# Editing a helical minibinder against a bacterial mobilisation domain

The target was a bacterial mobilisation domain-containing protein from Pseudomonadota, possibly just one domain of the full protein.

Target sequence: MPANSAQYQREYRQRTKRQYKDVSVRLPVADYRELKSYGQANGMRLATVLREGALAQIRGANLRSSGVEEELKELRFLLSTIANNVNQMAHHSNVVRHVVDEGGALQTLKELEALIEGFVEDKLKSP

Starting binder: MSEREREREREREREEIRREIPRKARRILKLIEIIHAVLSSIDSEEAEEVMEKLVEAYEVVESLL

Predicted complex (target, then binder):
């Protein structure tokens, strides 16, 4: 589907403008420096640091009303897949089983599964 | 038990949950890092695929903080 007409590009830009709002934030210089340093260390623009930090605080309070249930289901699925794959690798190779056993990876996976279950339950209860 | 006592108890429960969520998330991130470190010594394509899934799980949990 060709999408290169000048008219199409103008309409696309106007649609995206209506989906975004600009907000100005005045920061003490010390806070600005700390946030900017964090962003540089993590490959994030300052605006991204601010947006994701604020949303993380809100999302801890509003888990059940958004796509967060979908993210939590994805997390459970990823973890189940990880545990199955680690078990399969350890089953197929005594060398891998030794590394996995010596590092405690299967026990750590069980602890992780229990913590994730409690995390999901707490997040779904918290409005 | 009075209605006020039940409401205070519910509020205490909600506050405890709010404090536990960031604590649990940070512990989850640490456990993912431990598993990733253990698997990083395995030279196999299967271990690399598992480590990629661990990074995905890490990012999901981090985005929920």
């Amino acid at each position: 589907m060709p999408a290169n007409s000048a008219q199409y590009q103008r309409e696309y830009r106007q649609r995206t403008k209506r989906q975004y709002k600009d907000v100005s934030v005045r920061l003490p210089v010390a806070d600005y420096r700390e946030l900017k340093s964090y962003g540089q260390a993590n490959g994030m623009r300052l605006a991204t640091v601010l947006r994701e930090g604020a949303l993380a605080q809100i999302r801890g309070a509003n888990l059940r009303s958004s796509g967060v249930e979908e993210e939590l289901k994805e997390l459970r699925f990823l973890l189940s897949t990880i545990a199955n794959n680690v078990n399969q690798m350890a089953h197929h190779s005594n060398v891998v089983r030794h590394v996995v056993d010596e590092g405690g990876a299967l026990q750590t996976l069980k602890e992780l599964e229990a913590l994730i279950e409690g995390f999901v339950e707490d997040k779904l209860k918290s409005p | 038990m009075s209605e006020r006592e039940r409401e205070r108890e519910r509020e205490r429960e909600r506050e405890e949950i709010r404090r536990e969520i960031p604590r649990k998330a940070r512990r989850i991130l640490k456990l993912i890092e431990i598993i990733h470190a253990v698997l990083s010594s395995i030279d196999s394509e299967e271990a690399e695929e598992v480590m990629e899934k661990l990074v995905e799980a890490y990012e999901v949990v981090e985005s929920l903080l």

The starting design was a 65-residue minibinder with two helices, and it had no well-defined position on the target. All structures and effects described here are unverified predictions from a structural model. Edits always refer to binder residues.

## Variant 1

Taken together, p.Lys24Asn, p.Ile35Tyr and p.Glu56Ile appeared to disfavor predicted binding. The first helix lost a positive charge and gained an aromatic ring, while the second traded an acid for a hydrophobe. Neither design docked convincingly, so contacts could not explain the drop.

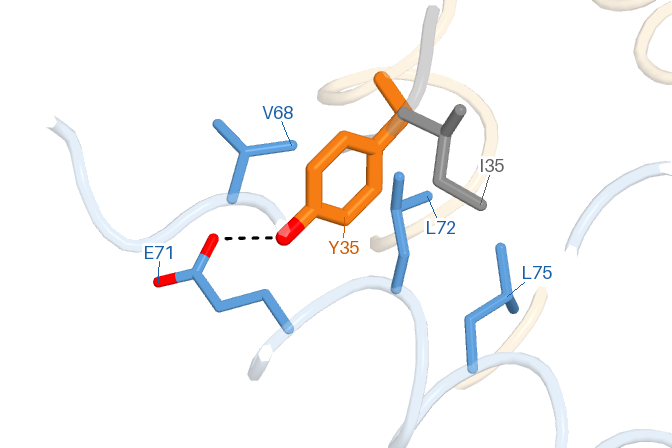
p.Ile35Tyr near target Val68, Glu71, Leu72 and Leu75, with the old side chain gray, the new one orange and target residues blue. Throughout, dashed lines are the polar contacts of just the one model drawn; the text goes by what most predictions agree on, which may be fewer bonds.

## Variant 2

The variant with p.Ile21Gln, p.Arg27Phe and p.Glu46Val showed poorer predicted binding than the starting design. It made one first-helix position polar and replaced a charge on each helix with a hydrophobe. Its placement remained uncertain, leaving no structural explanation.

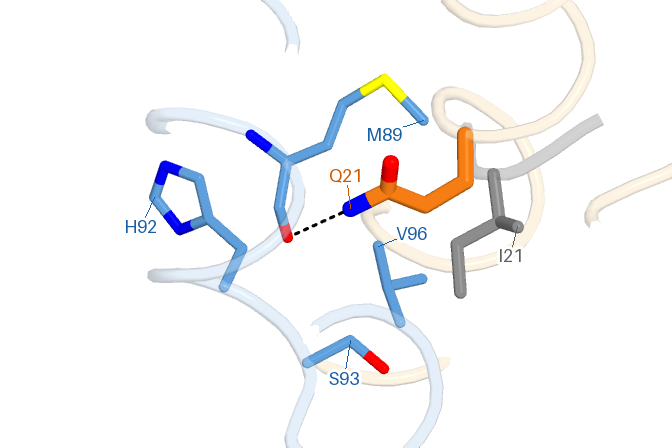
p.Ile21Gln near target Met89, His92, Ser93 and Val96.

## Variant 3

With p.Leu39Gln, p.Val60Ile and p.Leu65Ile, binding was expected to be weaker than the starting design's. A first-helix leucine became polar, alongside conservative swaps in the second helix and at the C-terminus. No reliable pose emerged, and the edits' effects could not be separated.

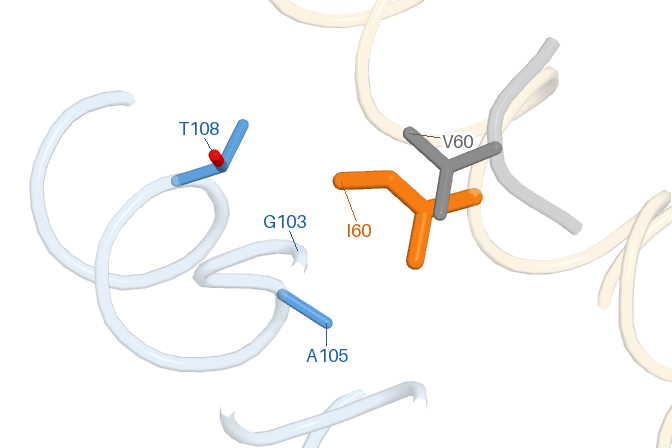
p.Val60Ile near target Gly103, Ala105 and Thr108.

## Variant 4

Once p.Lys24Leu, p.Ile28Thr and p.Val50Arg were introduced, the design became a weaker binder in the model. Position 24 turned hydrophobic, while a hydrophobe on each helix turned polar or charged. Again there was no trustworthy interface to interpret.

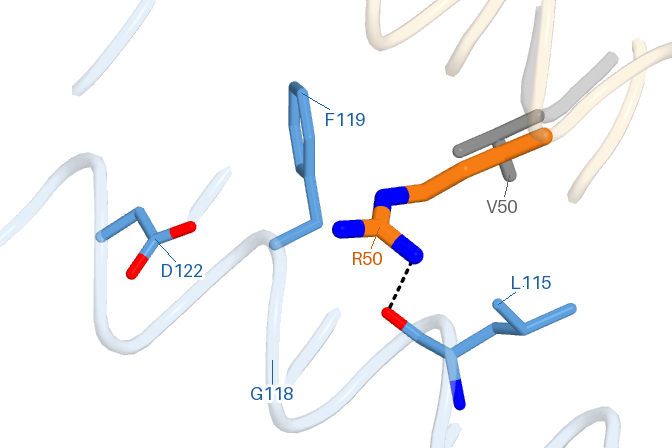
p.Val50Arg near target Leu115, Gly118, Phe119 and Asp122.

## Variant 5

Taken on its own, p.Arg27Met appeared to disfavor predicted binding. Methionine kept a long, flexible side chain on the first helix but removed the charge. That charge may have mattered, though no dependable pose showed why. The starting design remained the best design so far.

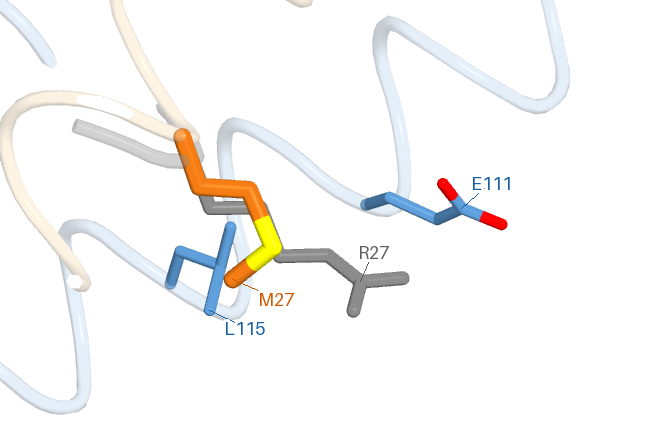
p.Arg27Met near target Glu111 and Leu115.

## Variant 6

The p.Val60Ile variant showed far better predicted binding. The binder now had a defined pose, with Ile60, late in the second helix, packed against target Glu71, Glu74 and Leu75.

Isoleucine keeps valine's branching and adds a methylene, which plausibly reached further toward the leucine and the nonpolar stems of the glutamates. The same edit had appeared in variant 3, where its companions presumably masked the benefit. This became the best design so far, and Ile60 was carried forward.

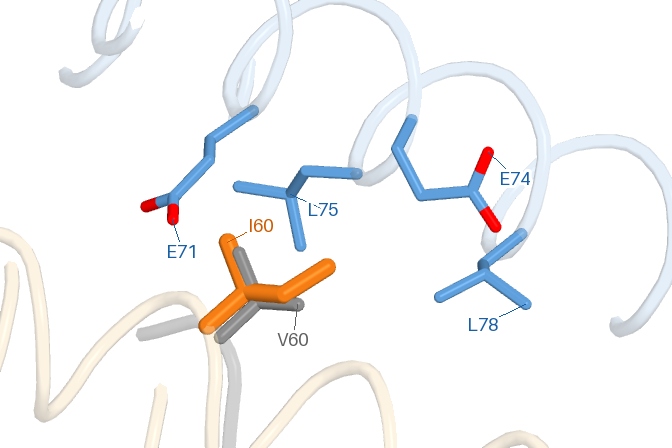
p.Val60Ile with target Glu71, Glu74, Leu75 and Leu78.

## Variant 7

For p.Arg18Ser, p.Ile34Leu and p.Ser63Asn, binding was expected to be far weaker than that of the best design so far. Ser63, on the second helix, had hydrogen-bonded to target Glu71, whereas Asn63 found no lasting partner.

On the first helix, position 18 went from grazing target Ser126 to grazing Glu102, and position 34 from brushing Thr108 to packing against Val120. The binder had docked differently, so these new contacts said little about any single edit.

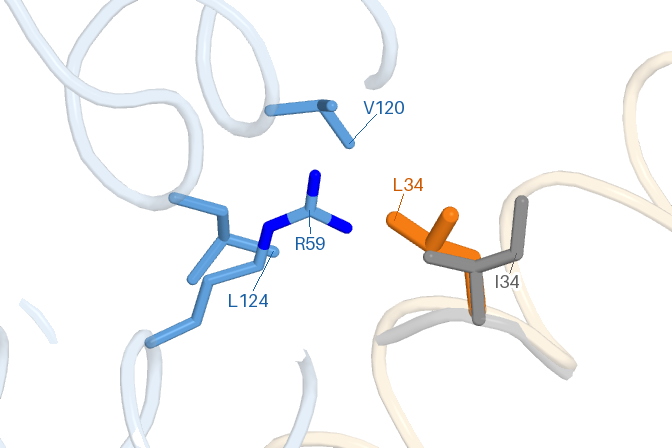
p.Ile34Leu with target Arg59, Val120 and Leu124, the old binder overlaid on the new pose.

## Variant 8

Once p.Glu46Val was introduced, the design became a much weaker binder in the model. Glu46, early in the second helix, had rested against target Met89. Val46 met target Leu72 and Lys73 instead as the binder shifted, and binder Ile17 and Ile21 lost their packing against target Asp122.

Glutamate can lend its stem to packing while its charge stays in water, and it suits a helix's first turn better than valine does. Either property might explain the loss.

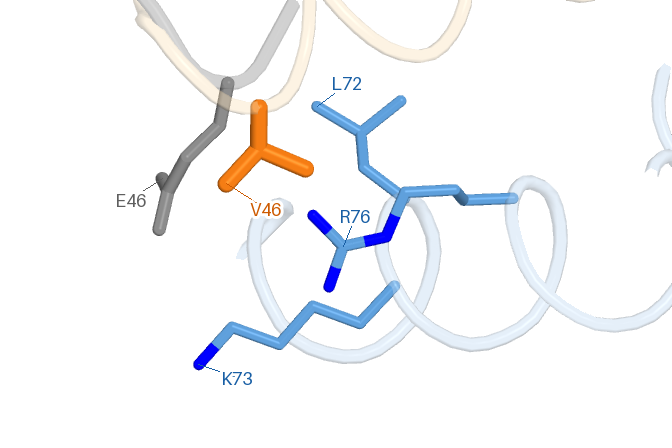
p.Glu46Val with target Leu72, Lys73 and Arg76, the old binder overlaid on the new pose.

## Variant 9

As a set, p.Ala25Thr, p.Ile28Arg and p.Leu64Lys appeared to strongly disfavor predicted binding. All three original residues had touched target Phe119. Ile28, on the first helix, had also packed against target Leu112, Leu115 and Ile116, and Leu64, on the second, against Val68, Glu71 and Leu72.

The variant had no convincing pose. Pushing charges into this largely hydrophobic patch was probably costly, although no edit was isolated.

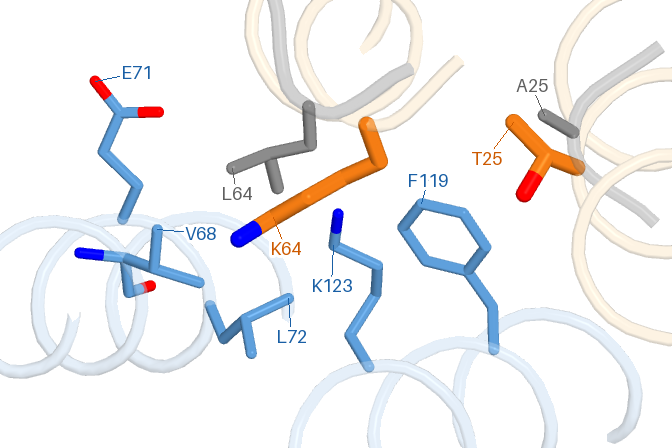
p.Leu64Lys and p.Ala25Thr, overlaid on the earlier pose, with target Val68, Glu71, Leu72, Phe119 and Lys123.

## Variant 10

The variant with p.Leu31Asn, p.Glu46Gln and p.Leu54Lys showed far poorer predicted binding. Leu31, on the first helix, had packed against target Thr108, Glu111 and Leu112. On the second, Glu46 had met target Met89 and Leu54 had met Ile82.

The defined pose vanished. Replacing an interface leucine on each helix with a water-loving residue was a likely cause, though neutralising position 46 may have contributed.

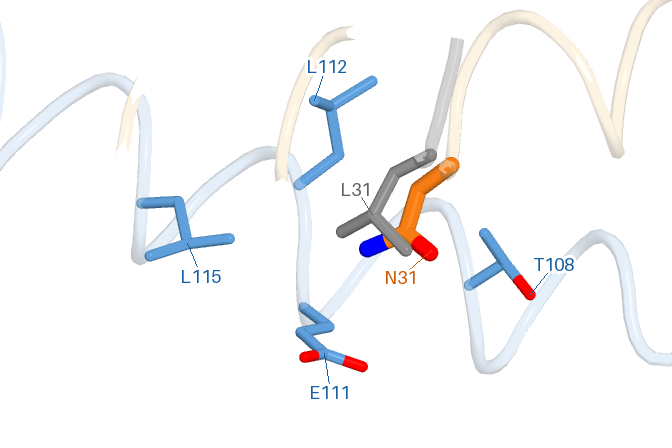
p.Leu31Asn, overlaid on the earlier pose, with target Thr108, Glu111, Leu112 and Leu115.

## Variant 11

With p.Leu31Phe, p.Ser41Phe and p.Ile42Thr, binding was expected to fall well below that of the best design so far. Ser41, ending the first helix, had only skimmed target Val99, while Ile42, in the loop, had packed against Val96 and Val99.

This variant also failed to settle. The rings may have crowded spaces that suited Leu31 and Ser41, or threonine may have offered the target's valines too little nonpolar surface.

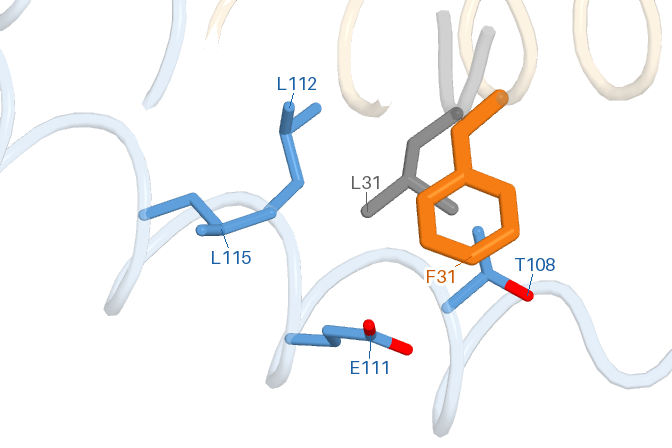
p.Leu31Phe, overlaid on the earlier pose, with target Thr108, Glu111, Leu112 and Leu115.

## Variant 12

Once p.Ile21Leu, p.Arg27Leu and p.Ile34Thr were introduced on the first helix, the design became a much weaker binder in the model. Leu21 kept target Phe119 but lost Ile21's contacts with Asp122 and Lys123. Leu27 still touched target Leu115 but could not reproduce Arg27's salt bridge to Glu111. Thr34 lost a marginal contact with target Thr108, and the pose shifted.

Every replacement of Arg27 had removed its charge and accompanied a decline, which suggested that the salt bridge was useful.

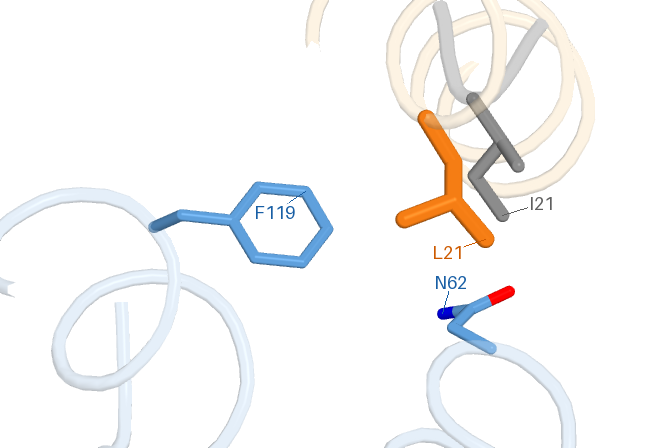
p.Ile21Leu with target Asn62 and Phe119, the old binder overlaid on the new pose.

## Variant 13

Taken together, p.Leu31Tyr, p.Val38Leu and p.Leu39Val appeared to weigh heavily against predicted binding. These first-helix residues all changed partners in a different pose. Tyr31 packed against target Ile116, Glu117 and Val120, hydrogen-bonding to Glu117. Position 38 left target Val99 and Gly103 for Arg59 and Leu124, and position 39 went from brushing Val86 and Met89 to packing against Leu72.

As in variant 11, a ring at position 31 may have fitted the original site poorly, but neither variant tested that alone.

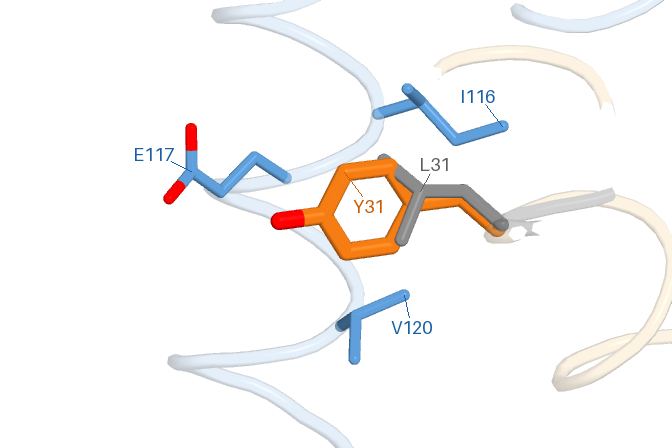
p.Leu31Tyr with target Ile116, Glu117 and Val120, the old binder overlaid on the new pose.

## Variant 14

The variant with p.Glu20Arg, p.Ala25Gly and p.Ile35Met, all on the first helix, showed better predicted binding. Glu20 had hardly reached target Asp122, whereas Arg20 packed against it and formed a salt bridge. Gly25 gave up most of alanine's contact with target Phe119. Met35 kept target Thr108 and Leu109 and added Ala105.

Elsewhere, binder Ile60 gained target Arg45, and Ser63 and Leu64 gained Gly43. Packing of binder Val38 against target Val99 and of Leu64 against Val68 disappeared, as did Ser63's hydrogen bond to Glu71.

Placing a base beside an aspartate was an attractive explanation, but an unproven one. This became the best design so far, with all three edits carried forward.

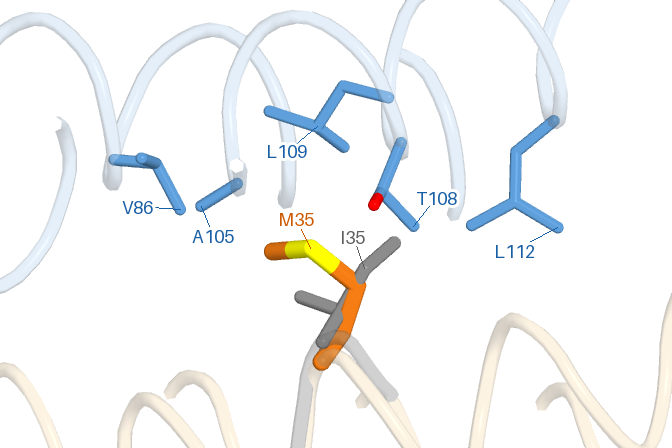
p.Ile35Met with target Val86, Ala105, Thr108, Leu109 and Leu112, the old binder overlaid on the new pose.

## Variant 15

For p.Lys53Tyr, p.Ala57Val and p.Leu65Met, binding was expected to be on par with the best design so far. On the second helix, Tyr53 covered target Leu78, Thr81 and Ile82 just as lysine had, and Val57 firmed up alanine's faint contact with Leu75 and Leu78. The terminal Met65 kept target Phe119.

These positions seemed tolerant, but extra bulk brought no net gain, and the edits were not kept.

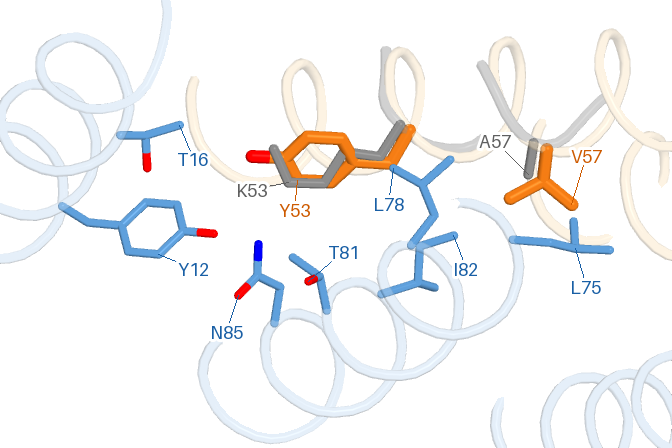
p.Lys53Tyr and p.Ala57Val with target residues including Leu75, Leu78, Thr81 and Ile82.

## Variant 16

Once p.Ile21Lys, p.Met35Ser and p.Glu56Leu were introduced, the design became a far weaker binder in the model. Lys21 hydrogen-bonded to target Ser126, but gave up isoleucine's packing and sat near the like-charged Lys123. Ser35 only grazed target Thr108, Leu109 and Leu112, and Arg20's salt bridge was lost.

Leu56 kept target Leu78 and removed an unfavorable charge near Glu74. Any benefit there was apparently outweighed by the first helix's losses.

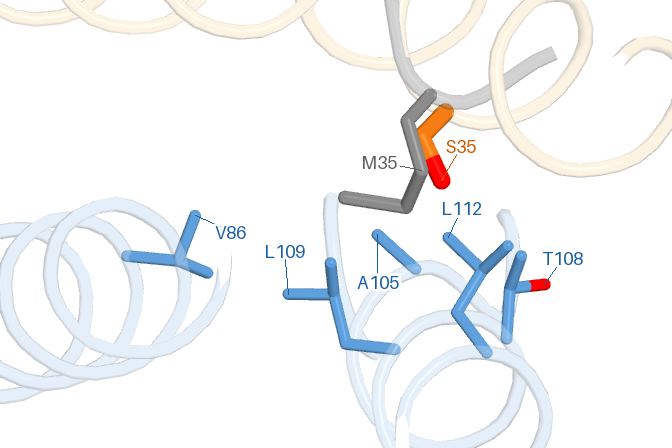
p.Met35Ser with target Val86, Ala105, Thr108, Leu109 and Leu112.

## Variant 17

Taken on its own, the reversion p.Met35Ile appeared to be neutral for predicted binding. Ile35 kept target Thr108 and Leu109 but lost Ala105, while binder Val38 picked up Ala105 and Val99, perhaps compensating.

Either hydrophobe therefore seemed adequate, pointing to Arg20, Gly25 or both as the source of variant 14's gain. Met35 was retained.

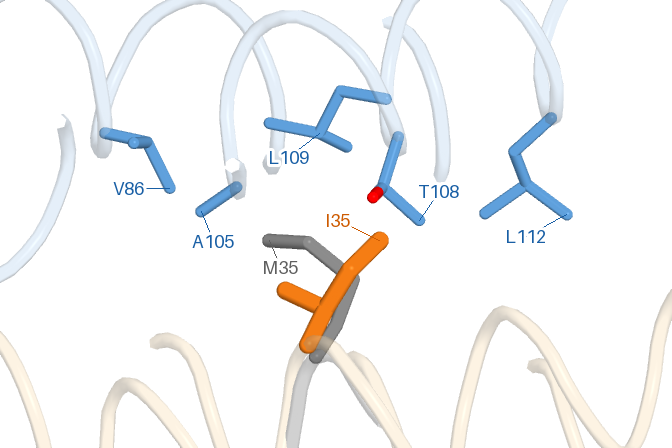
p.Met35Ile with target Val86, Ala105, Thr108, Leu109 and Leu112.

## The resulting design and the target's preferences

The overall best was variant 14, carrying p.Glu20Arg, p.Ala25Gly, p.Ile35Met and p.Val60Ile. Its interface was confidently modelled, and its predicted binding was far better than the starting design's.

Final binder: MSEREREREREREREEIRRRIPRKGRRILKLIEIMHAVLSSIDSEEAEEVMEKLVEAYEIVESLL

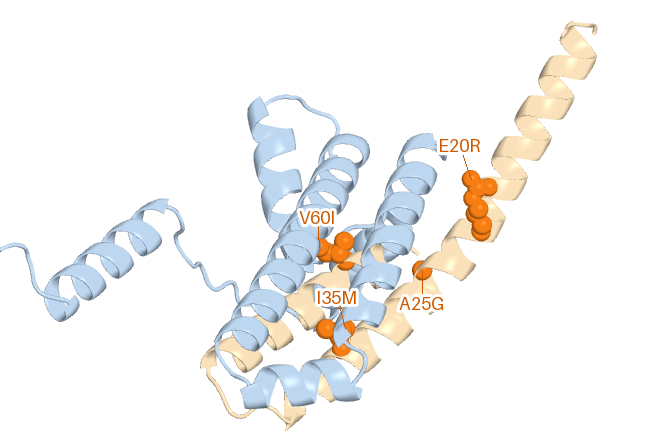
The final complex, with the target pale blue, the binder pale orange and side chains differing from the start as orange spheres.

The predictions favored an aliphatic face along the first helix. Binder Ile21, Ile28, Leu31, Ile32 and methionine or isoleucine at 35 covered the target helix from Thr108 to Lys123. Basic residues bordered that face, with Arg20 and Lys24 pairing with target Asp122, and Arg27 with Glu111.

Beyond it, they favored hydrophobes at 42, 54 and 64, facing target Val96 and Val99, Ile82, and Leu72 and Phe119, respectively. The clearest single-edit preferences were isoleucine over valine at 60, beside target Leu75, and glutamate over valine at 46, beside Met89. Positions 53, 57 and 65 appeared more forgiving.

The predictions argued against polar or charged residues at 21, 28, 31, 35, 54 and 64, aromatic rings at 31, and removing the charge at 27. Most of those warnings came from combined edits, so they were less certain for any one position.